User: The target is the ribonuclease VapC from Alphaproteobacteria: MYLLDTNIVSETIRPVPDHNVAIWLLSQPTEALWISVLTIAEIERGIALAEQRDTARARQLSGWLEGLLTQYQDQIVPVDRATARIWGRMAAATTDLDIDAAIAATASAHGWTVATRNVRDFSRFGVPVFNPFPAST

The starting nanobody, numbered sequentially along its chain, is: QVQLVESGGGLVRTGGSLRLSCAASGSVLSGNFVKWYRQAPGLQREWIATITSRGIVYYASSVEGRFTGSRENEETVYLYLNNLEPEDTAVYYCEVRPGFFGPGYWGQGTQVTVSS

Predicted structure:
């Protein structure tokens, strides 16, 4: 079971996603891939920012998000009370209640692996991490 | 009711070729991803190829270079199986789904048997 960080989900919006990410996502059972409600918030923020610069792009992203919410709703995981308690303890190592700690806490609460490009950002929370992107040079 | 039917399986010798088809009533394949899987006896189901709604085809490493996916029209997708080996013996399934995420519809499968 994988909890997808926003950078993995955002890759699927691109006209041609990274080949390794696409292969990895497609090789997973549908039920193995989960999305945090916090990723929805990050995408919605991105849409709002795009409305200031490029209304056509904002409309495209919004249409994509509505499709996701309609078709994938049962695998969008909320931040529940158990997760919130883990989040607070993980965030004690940071200056704020940050969103990466909340995503890590969500994965910890369910025994899932975080799928992300940002291995360093998540490994510090002691959760399993997987990077489907190719190794950078 | 959406009906999804795989066909084109059969018995073939090592090195042979087959063409599988995934057909659906209406336009259900248009605008959707078509994923191919296979399941050999006693093994877990294996993803082998996906044809995206935009016509991009992704392959598992086990079949890349030998299998080719193509979209024929709004109701039919093909999977060309070339240079078949005994290890390719399996039931082959197609799944239709809205994209990288979301639920899919499955066919009943078509048997491919590769003899040495």
């Amino acid at each position: 079971m994988y909890l997808l960080d926003t950078n993995i989900v955002s890759e699927t919006i691109r006209p041609v996603p990274d080949h390794n990410v696409a292969i990895w996502l497609l090789s997973q059972p549908t039920e193995a891939l989960w999305i945090s409600v916090l990723t929805i918030a990050e995408i919605e923020r991105g849409i709002a920012l795009a409305e200031q610069r490029d209304t056509a792009r904002a409309r495209q992203l919004s249409g994509w998000l509505e499709g996701l919410l309609t078709q994938y709703q049962d695998q969008i995981v909320p931040v529940d009370r158990a997760t919130a308690r883990i989040w607070g303890r993980m965030a004690a190592a940071t200056t704020d209640l940050d969103i990466d700690a909340a995503i890590a806490a969500t994965a910890s609460a369910h025994g899932w692996t975080v799928a992300t490009r940002n291995v360093r950002d998540f490994s510090r929370f002691g959760v399993p991490v997987f990077n489907p992107f190719p190794a950078s040079t | 009711q959406v009906q999804l039917v795989e066909s084109g399986g059969g018995l073939v010798r090592t090195g042979g070729s087959l063409r599988l088809s995934c057909a659906a009533s209406g336009s259900v394949l248009s605008g959707n991803f078509v994923k191919w899987y296979r399941q050999a006896p006693g093994l877990q189901r294996e993803w082998i190829a996906t044809i995206t709604s935009r016509g991009i085809v992704y392959y598992a490493s086990s079949v890349e270079g030998r299998f080719t996916g193509s979209r024929e029209n709004e109701e039919t997708v093909y999977l060309y199986l070339n240079n078949l080996e005994p290890e390719d013996t399996a039931v082959y399934y197609c799944e239709v789904r809205p994209g990288f995420f979301g639920p899919g519809y499955w066919g009943q499968g078509t048997q491919v048997t590769v003899s040495s």

Model: Every structure and binding effect discussed here is a computational prediction, not a measurement.

User: The first step is F100L in the binder's CDR3, where Phe100 rests against target Thr12, Pro17, Ala22, Leu25 and Leu26. Is predicted binding preserved, improved or reduced?

Model: Greatly reduced, so the starting design remains the reference, our best so far. The variant has no reliable placement. Leucine probably covers too little of this mostly nonpolar patch.

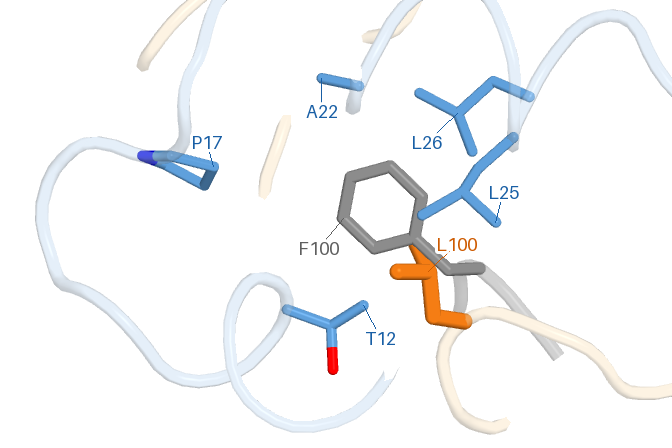
F100L, with the old side chain gray, the new one orange, and target Thr12, Pro17, Ala22, Leu25 and Leu26 blue. Each close-up shows one of several predicted models, with close polar atoms joined by dashes; a bond that most other predictions lack is treated as absent in the text.

User: The binder's neighboring Phe101 contacts target Leu4, Thr12, Leu68 and Tyr72. After F101I, does predicted binding go down?

Model: Yes, sharply, and the docking becomes uncertain. A shorter, branched side chain may not reach the hydrophobic residues that the ring does.

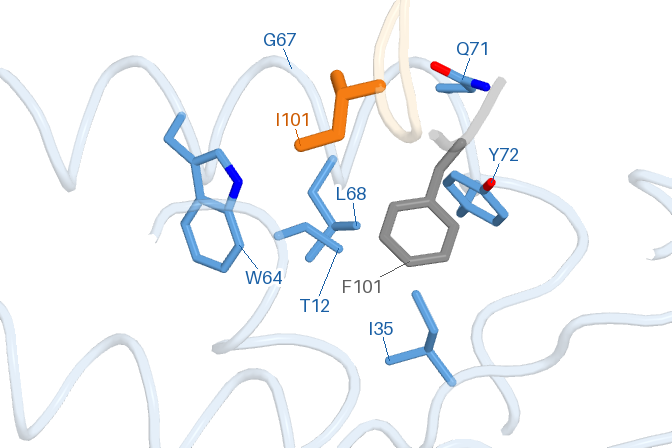
F101I among target Thr12, Ile35, Leu68 and Tyr72.

User: Back at binder Phe100, on the patch around target Leu25, would swapping the reference for F100W improve predicted binding?

Model: Yes, an improvement, and F100W becomes the reference. Tryptophan meets the same target residues, so its larger ring system likely fills the same space more fully.

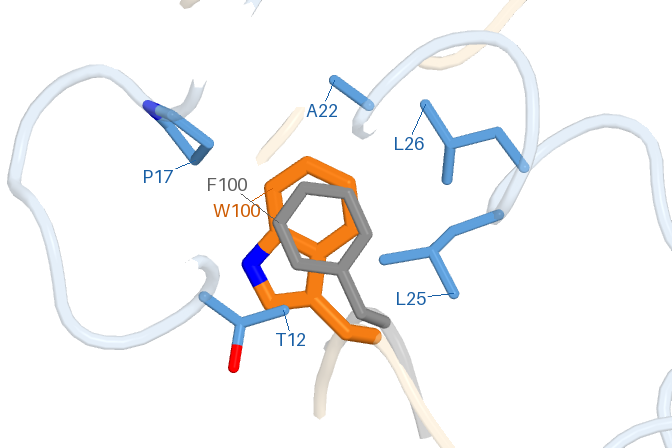
F100W with target Thr12, Pro17, Ala22, Leu25 and Leu26.

User: Gly102 in CDR3 only grazes target Thr30, Gln71 and Tyr72. Does G102L preserve, improve or reduce modelled binding?

Model: It reduces it greatly. Leu102 settles against target Gln71, which binder Pro98 loses, while binder Ile56 gains target Val16. The added bulk may displace the loop.

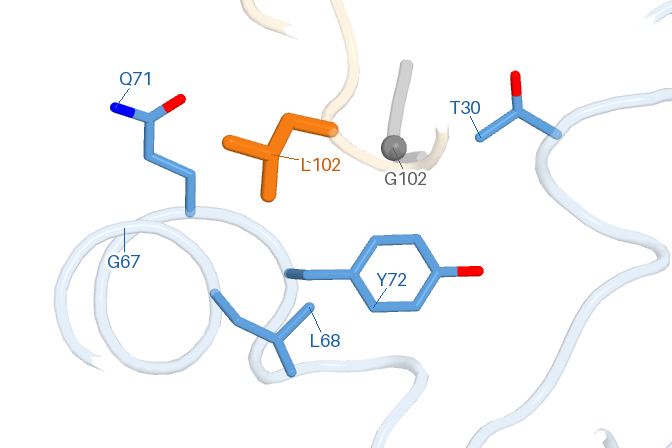
G102L near target Thr30, Gln71 and Tyr72.

User: Arg54 in CDR2 just brushes target Pro15. Does predicted binding fall after R54G?

Model: No, it stays about level, and the reference keeps arginine. Glycine makes no lasting contact, suggesting this side chain contributes little.

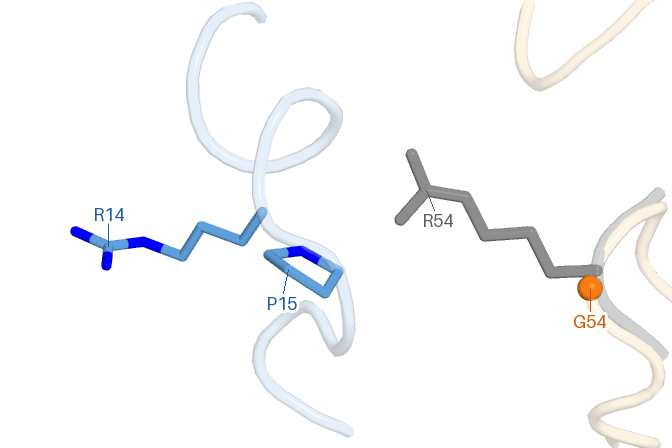
R54G beside target Arg14 and Pro15.

User: Would G102I, replacing the binder glycine that skims target Thr30, Gln71 and Tyr72, improve expected binding?

Model: No, a large setback. Ile102 contacts target Gln71, but binder Pro98 loses that residue and binder Phe33 loses target Leu26. Crowding again seems likely.

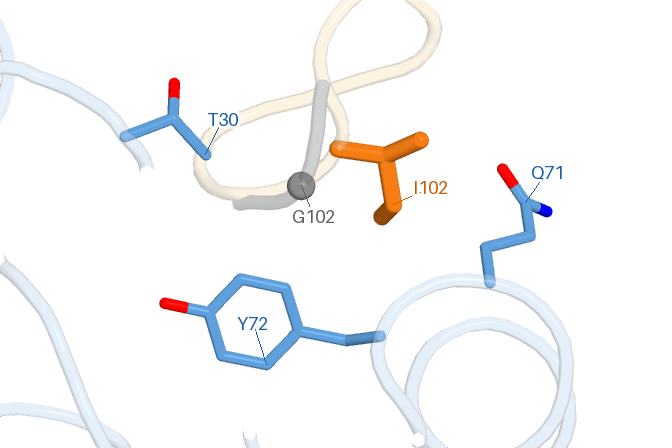
G102I with target Thr30, Gln71 and Tyr72.

User: Tyr58 in CDR2 lies against target His19, Ala22, Ile23 and Leu26. Is predicted binding preserved, improved or reduced following Y58E?

Model: Severely reduced, with no dependable bound arrangement. Glutamate presumably gives up the ring's broad packing and puts a charge against a largely hydrophobic helix face.

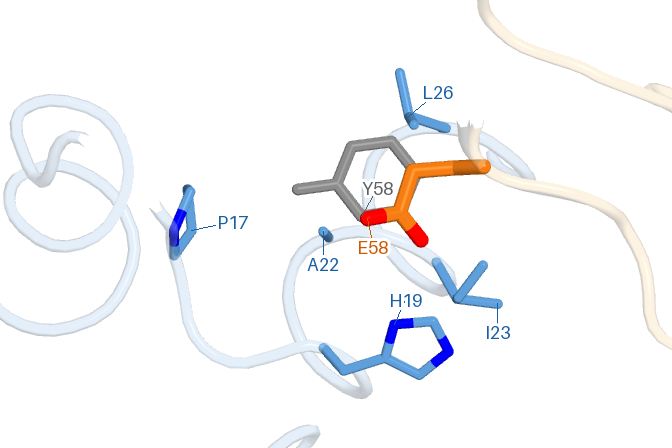
Y58E overlaid on the earlier pose, with target His19, Ala22, Ile23 and Leu26.

User: In CDR3, Arg97 hydrogen-bonds to target Thr30, and Pro103 leans on that same residue. Would R97K with P103R improve on the reference's predicted binding?

Model: Yes, and both substitutions join the reference. Lys97 only grazes Thr30, Arg103 hydrogen-bonds to target Gln75, and binder Phe101 gains target Ile35. The new contacts may outweigh those lost, though neither substitution can be credited alone.

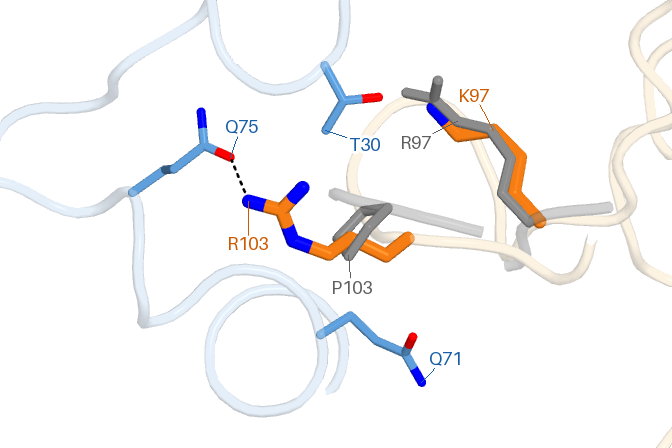
R97K and P103R with target Thr30, Gln71 and Gln75.

User: Ile56 in CDR2 now lightly touches target Pro15 and Val16. After I56R, does computed binding drop?

Model: No, it holds roughly steady, and the reference is unchanged. Arg56 packs against Val16 and binder Phe101 picks up target Val9, but these added contacts bring no evident benefit.

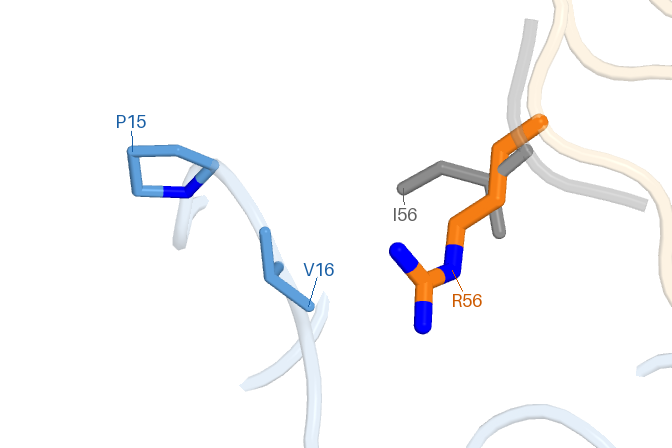
I56R beside target Pro15 and Val16.

User: Binder Tyr58 covers the target helix around Ile23, and binder Arg103 bonds to target Gln75. How does predicted binding respond to Y58R with R103F?

Model: It is greatly reduced, and no trustworthy complex emerges. Losing the ring's packing, the hydrogen bond or both could be responsible.

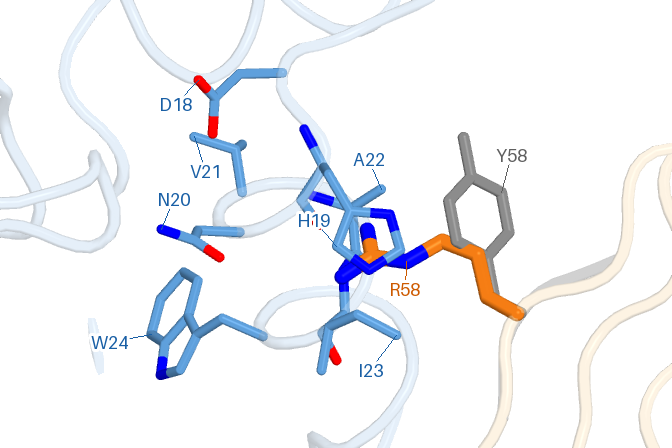
Y58R overlaid on the earlier pose, with target His19, Ala22 and Ile23.

User: Binder Trp100 fills the patch around target Leu25, while binder Gly102 skims target Thr30, Gln71 and Tyr72. Does predicted binding go down after W100L with G102N?

Model: Yes, steeply, leaving the binder's position unresolved. Leucine at 100 is already unfavorable alone, so asparagine's share is unclear.

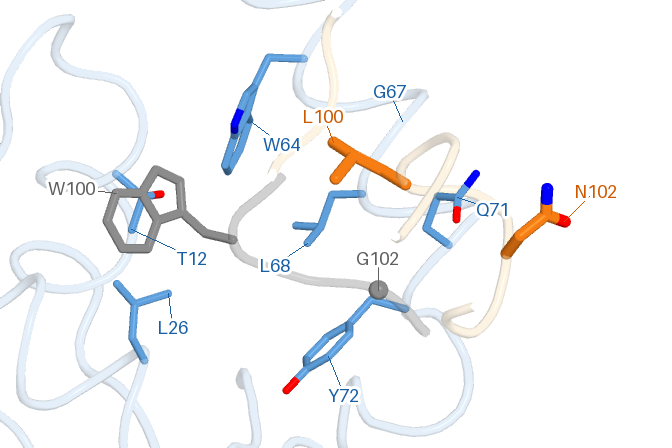
W100L and G102N overlaid on the earlier pose, with target Thr12, Leu26, Gln71 and Tyr72.

User: Would Y58P with F101N improve modelled binding? Binder Tyr58 sits on the helix around target Ile23, and binder Phe101 meets target Leu4, Thr12, Ile35, Leu68 and Tyr72.

Model: No, a major setback, without a credible docking. Both aromatic rings disappear, and proline might also distort the backbone, but the effects cannot be separated.

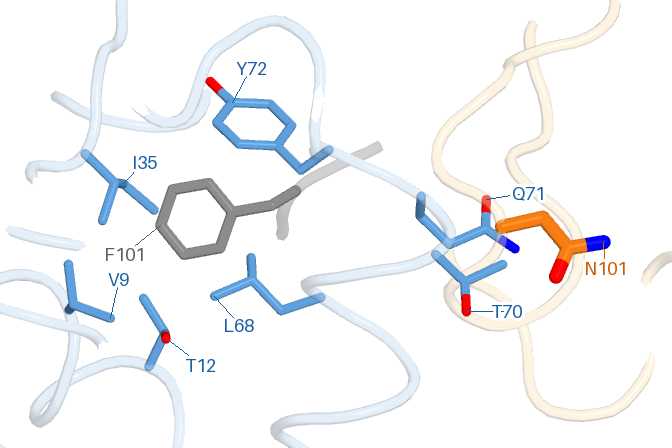
F101N overlaid on the earlier pose, with target Thr12, Ile35, Leu68 and Tyr72.

User: With G102V at the binder's glancing contact with target Thr30, Gln71 and Tyr72, is predicted binding preserved, improved or reduced?

Model: Reduced. Val102 contacts Gln71 with no contacts lost elsewhere, so contacts alone don't explain it. Perhaps the loop needs glycine's small size or flexibility, and valine disturbs it less than leucine or isoleucine.

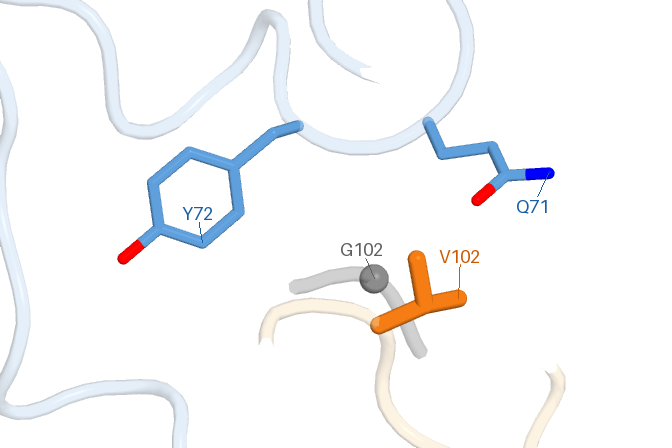
G102V beside target Gln71 and Tyr72.

User: Phe33 in CDR1 rests on target Leu26, and Arg54 in CDR2 brushes target Pro15. Does expected binding fall after F33I with R54I?

Model: Yes, it falls. Ile54 still brushes Pro15, but Ile33 has no stable contact, and binder Trp100 loses target Leu25. Since R54G changes little, F33I is the likelier cause, though it isn't tested alone.

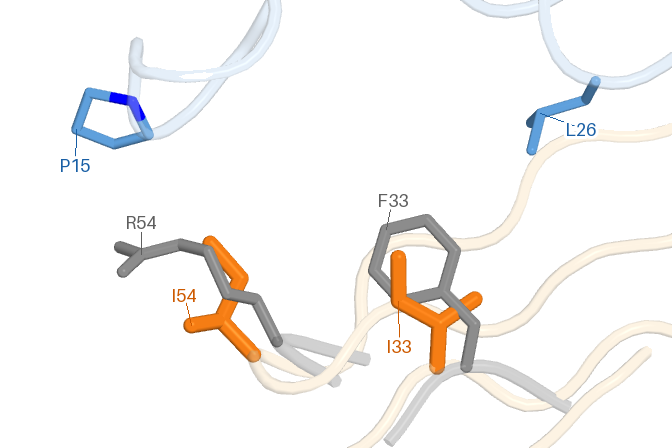
F33I and R54I with target Pro15 and Leu26.

User: Thr50 in CDR2 also touches target Leu26. Would switching to T50R improve predicted binding?

Model: No, it is far worse, and the placement becomes unreliable. A long, charged side chain probably cannot fit among the binder residues surrounding that leucine.

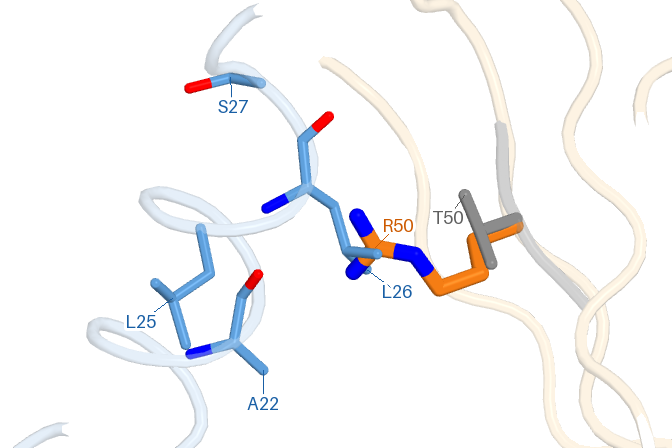
T50R overlaid on the earlier pose, with target Ala22, Leu25, Leu26 and Ser27.

User: Binder Tyr58 lines the helix around target Ile23, and binder Phe101 nestles by target Ile35, Leu68 and Tyr72. Does Y58D with F101W preserve, improve or reduce computed binding?

Model: It reduces it greatly, with no convincing bound structure. Given Y58E, aspartate could account for this by itself, so tryptophan's fit at 101 remains open.

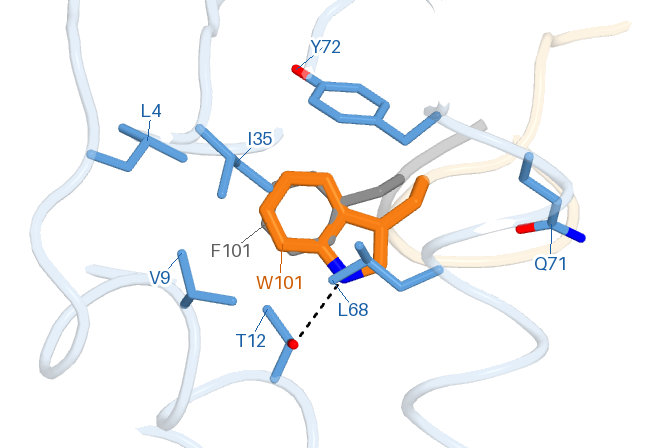
F101W among target Leu4, Thr12, Ile35, Leu68 and Tyr72.

User: Binder Trp100 contacts target Thr12, Pro17, Ala22, Leu25 and Leu26. After W100T, does predicted binding go down?

Model: Yes, drastically, and the interface is no longer well defined. Small, polar threonine likely leaves the patch underfilled, as leucine seems to.

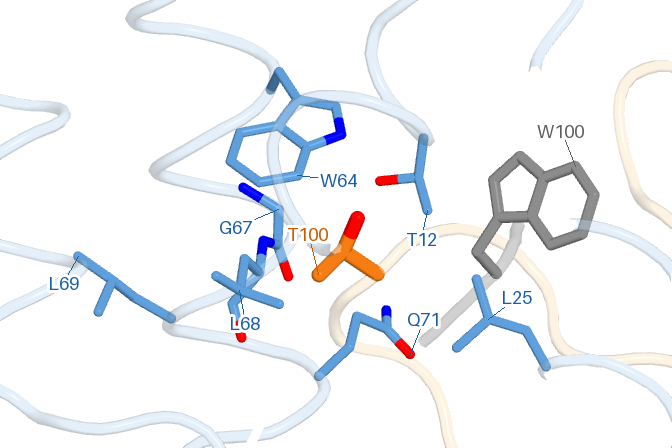
W100T overlaid on the earlier pose, with target Thr12, Leu25, Trp64 and Leu68.

User: Which design is best overall?

Model: The one carrying R97K, F100W and P103R, which has a confidently modelled interface and better predicted binding than the start: QVQLVESGGGLVRTGGSLRLSCAASGSVLSGNFVKWYRQAPGLQREWIATITSRGIVYYASSVEGRFTGSRENEETVYLYLNNLEPEDTAVYYCEVKPGWFGRGYWGQGTQVTVSS

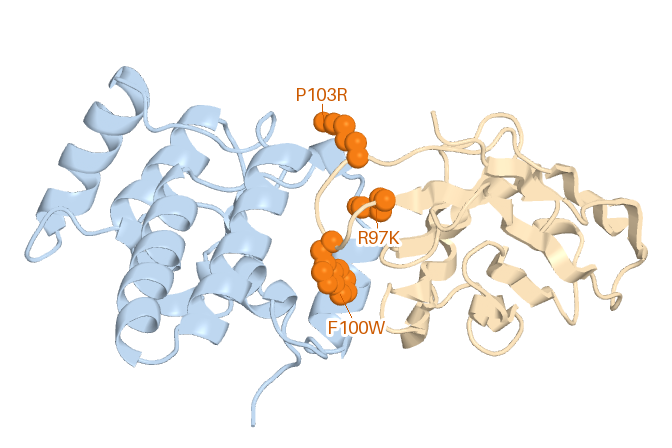
The final complex, with the target pale blue, the binder pale orange and the substituted side chains as orange spheres.

User: What does this target want from a binder?

Model: The predictions favor aromatic side chains against its largely hydrophobic helices. At binder position 100, tryptophan beats phenylalanine, while leucine and threonine fare badly. Phenylalanine at 101, reaching toward target Ile35, Leu68 and Tyr72, is preferred to isoleucine, and every variant lacking binder Tyr58 does much worse.

Target Leu26 is a hub in the modelled complex. Binder Phe33, Trp47, Thr50, Tyr58 and Trp100 surround it, and binder Lys35 hydrogen-bonds to its backbone. Binder Lys97 and Arg103 are favored as a pair, with the arginine bonding to target Gln75, while positions 54 and 56 tolerate the single substitutions tried.

The predictions argue against shrinking the aromatic anchors, placing charge at 50 or 58, and replacing binder Gly102, even when a larger side chain adds a contact.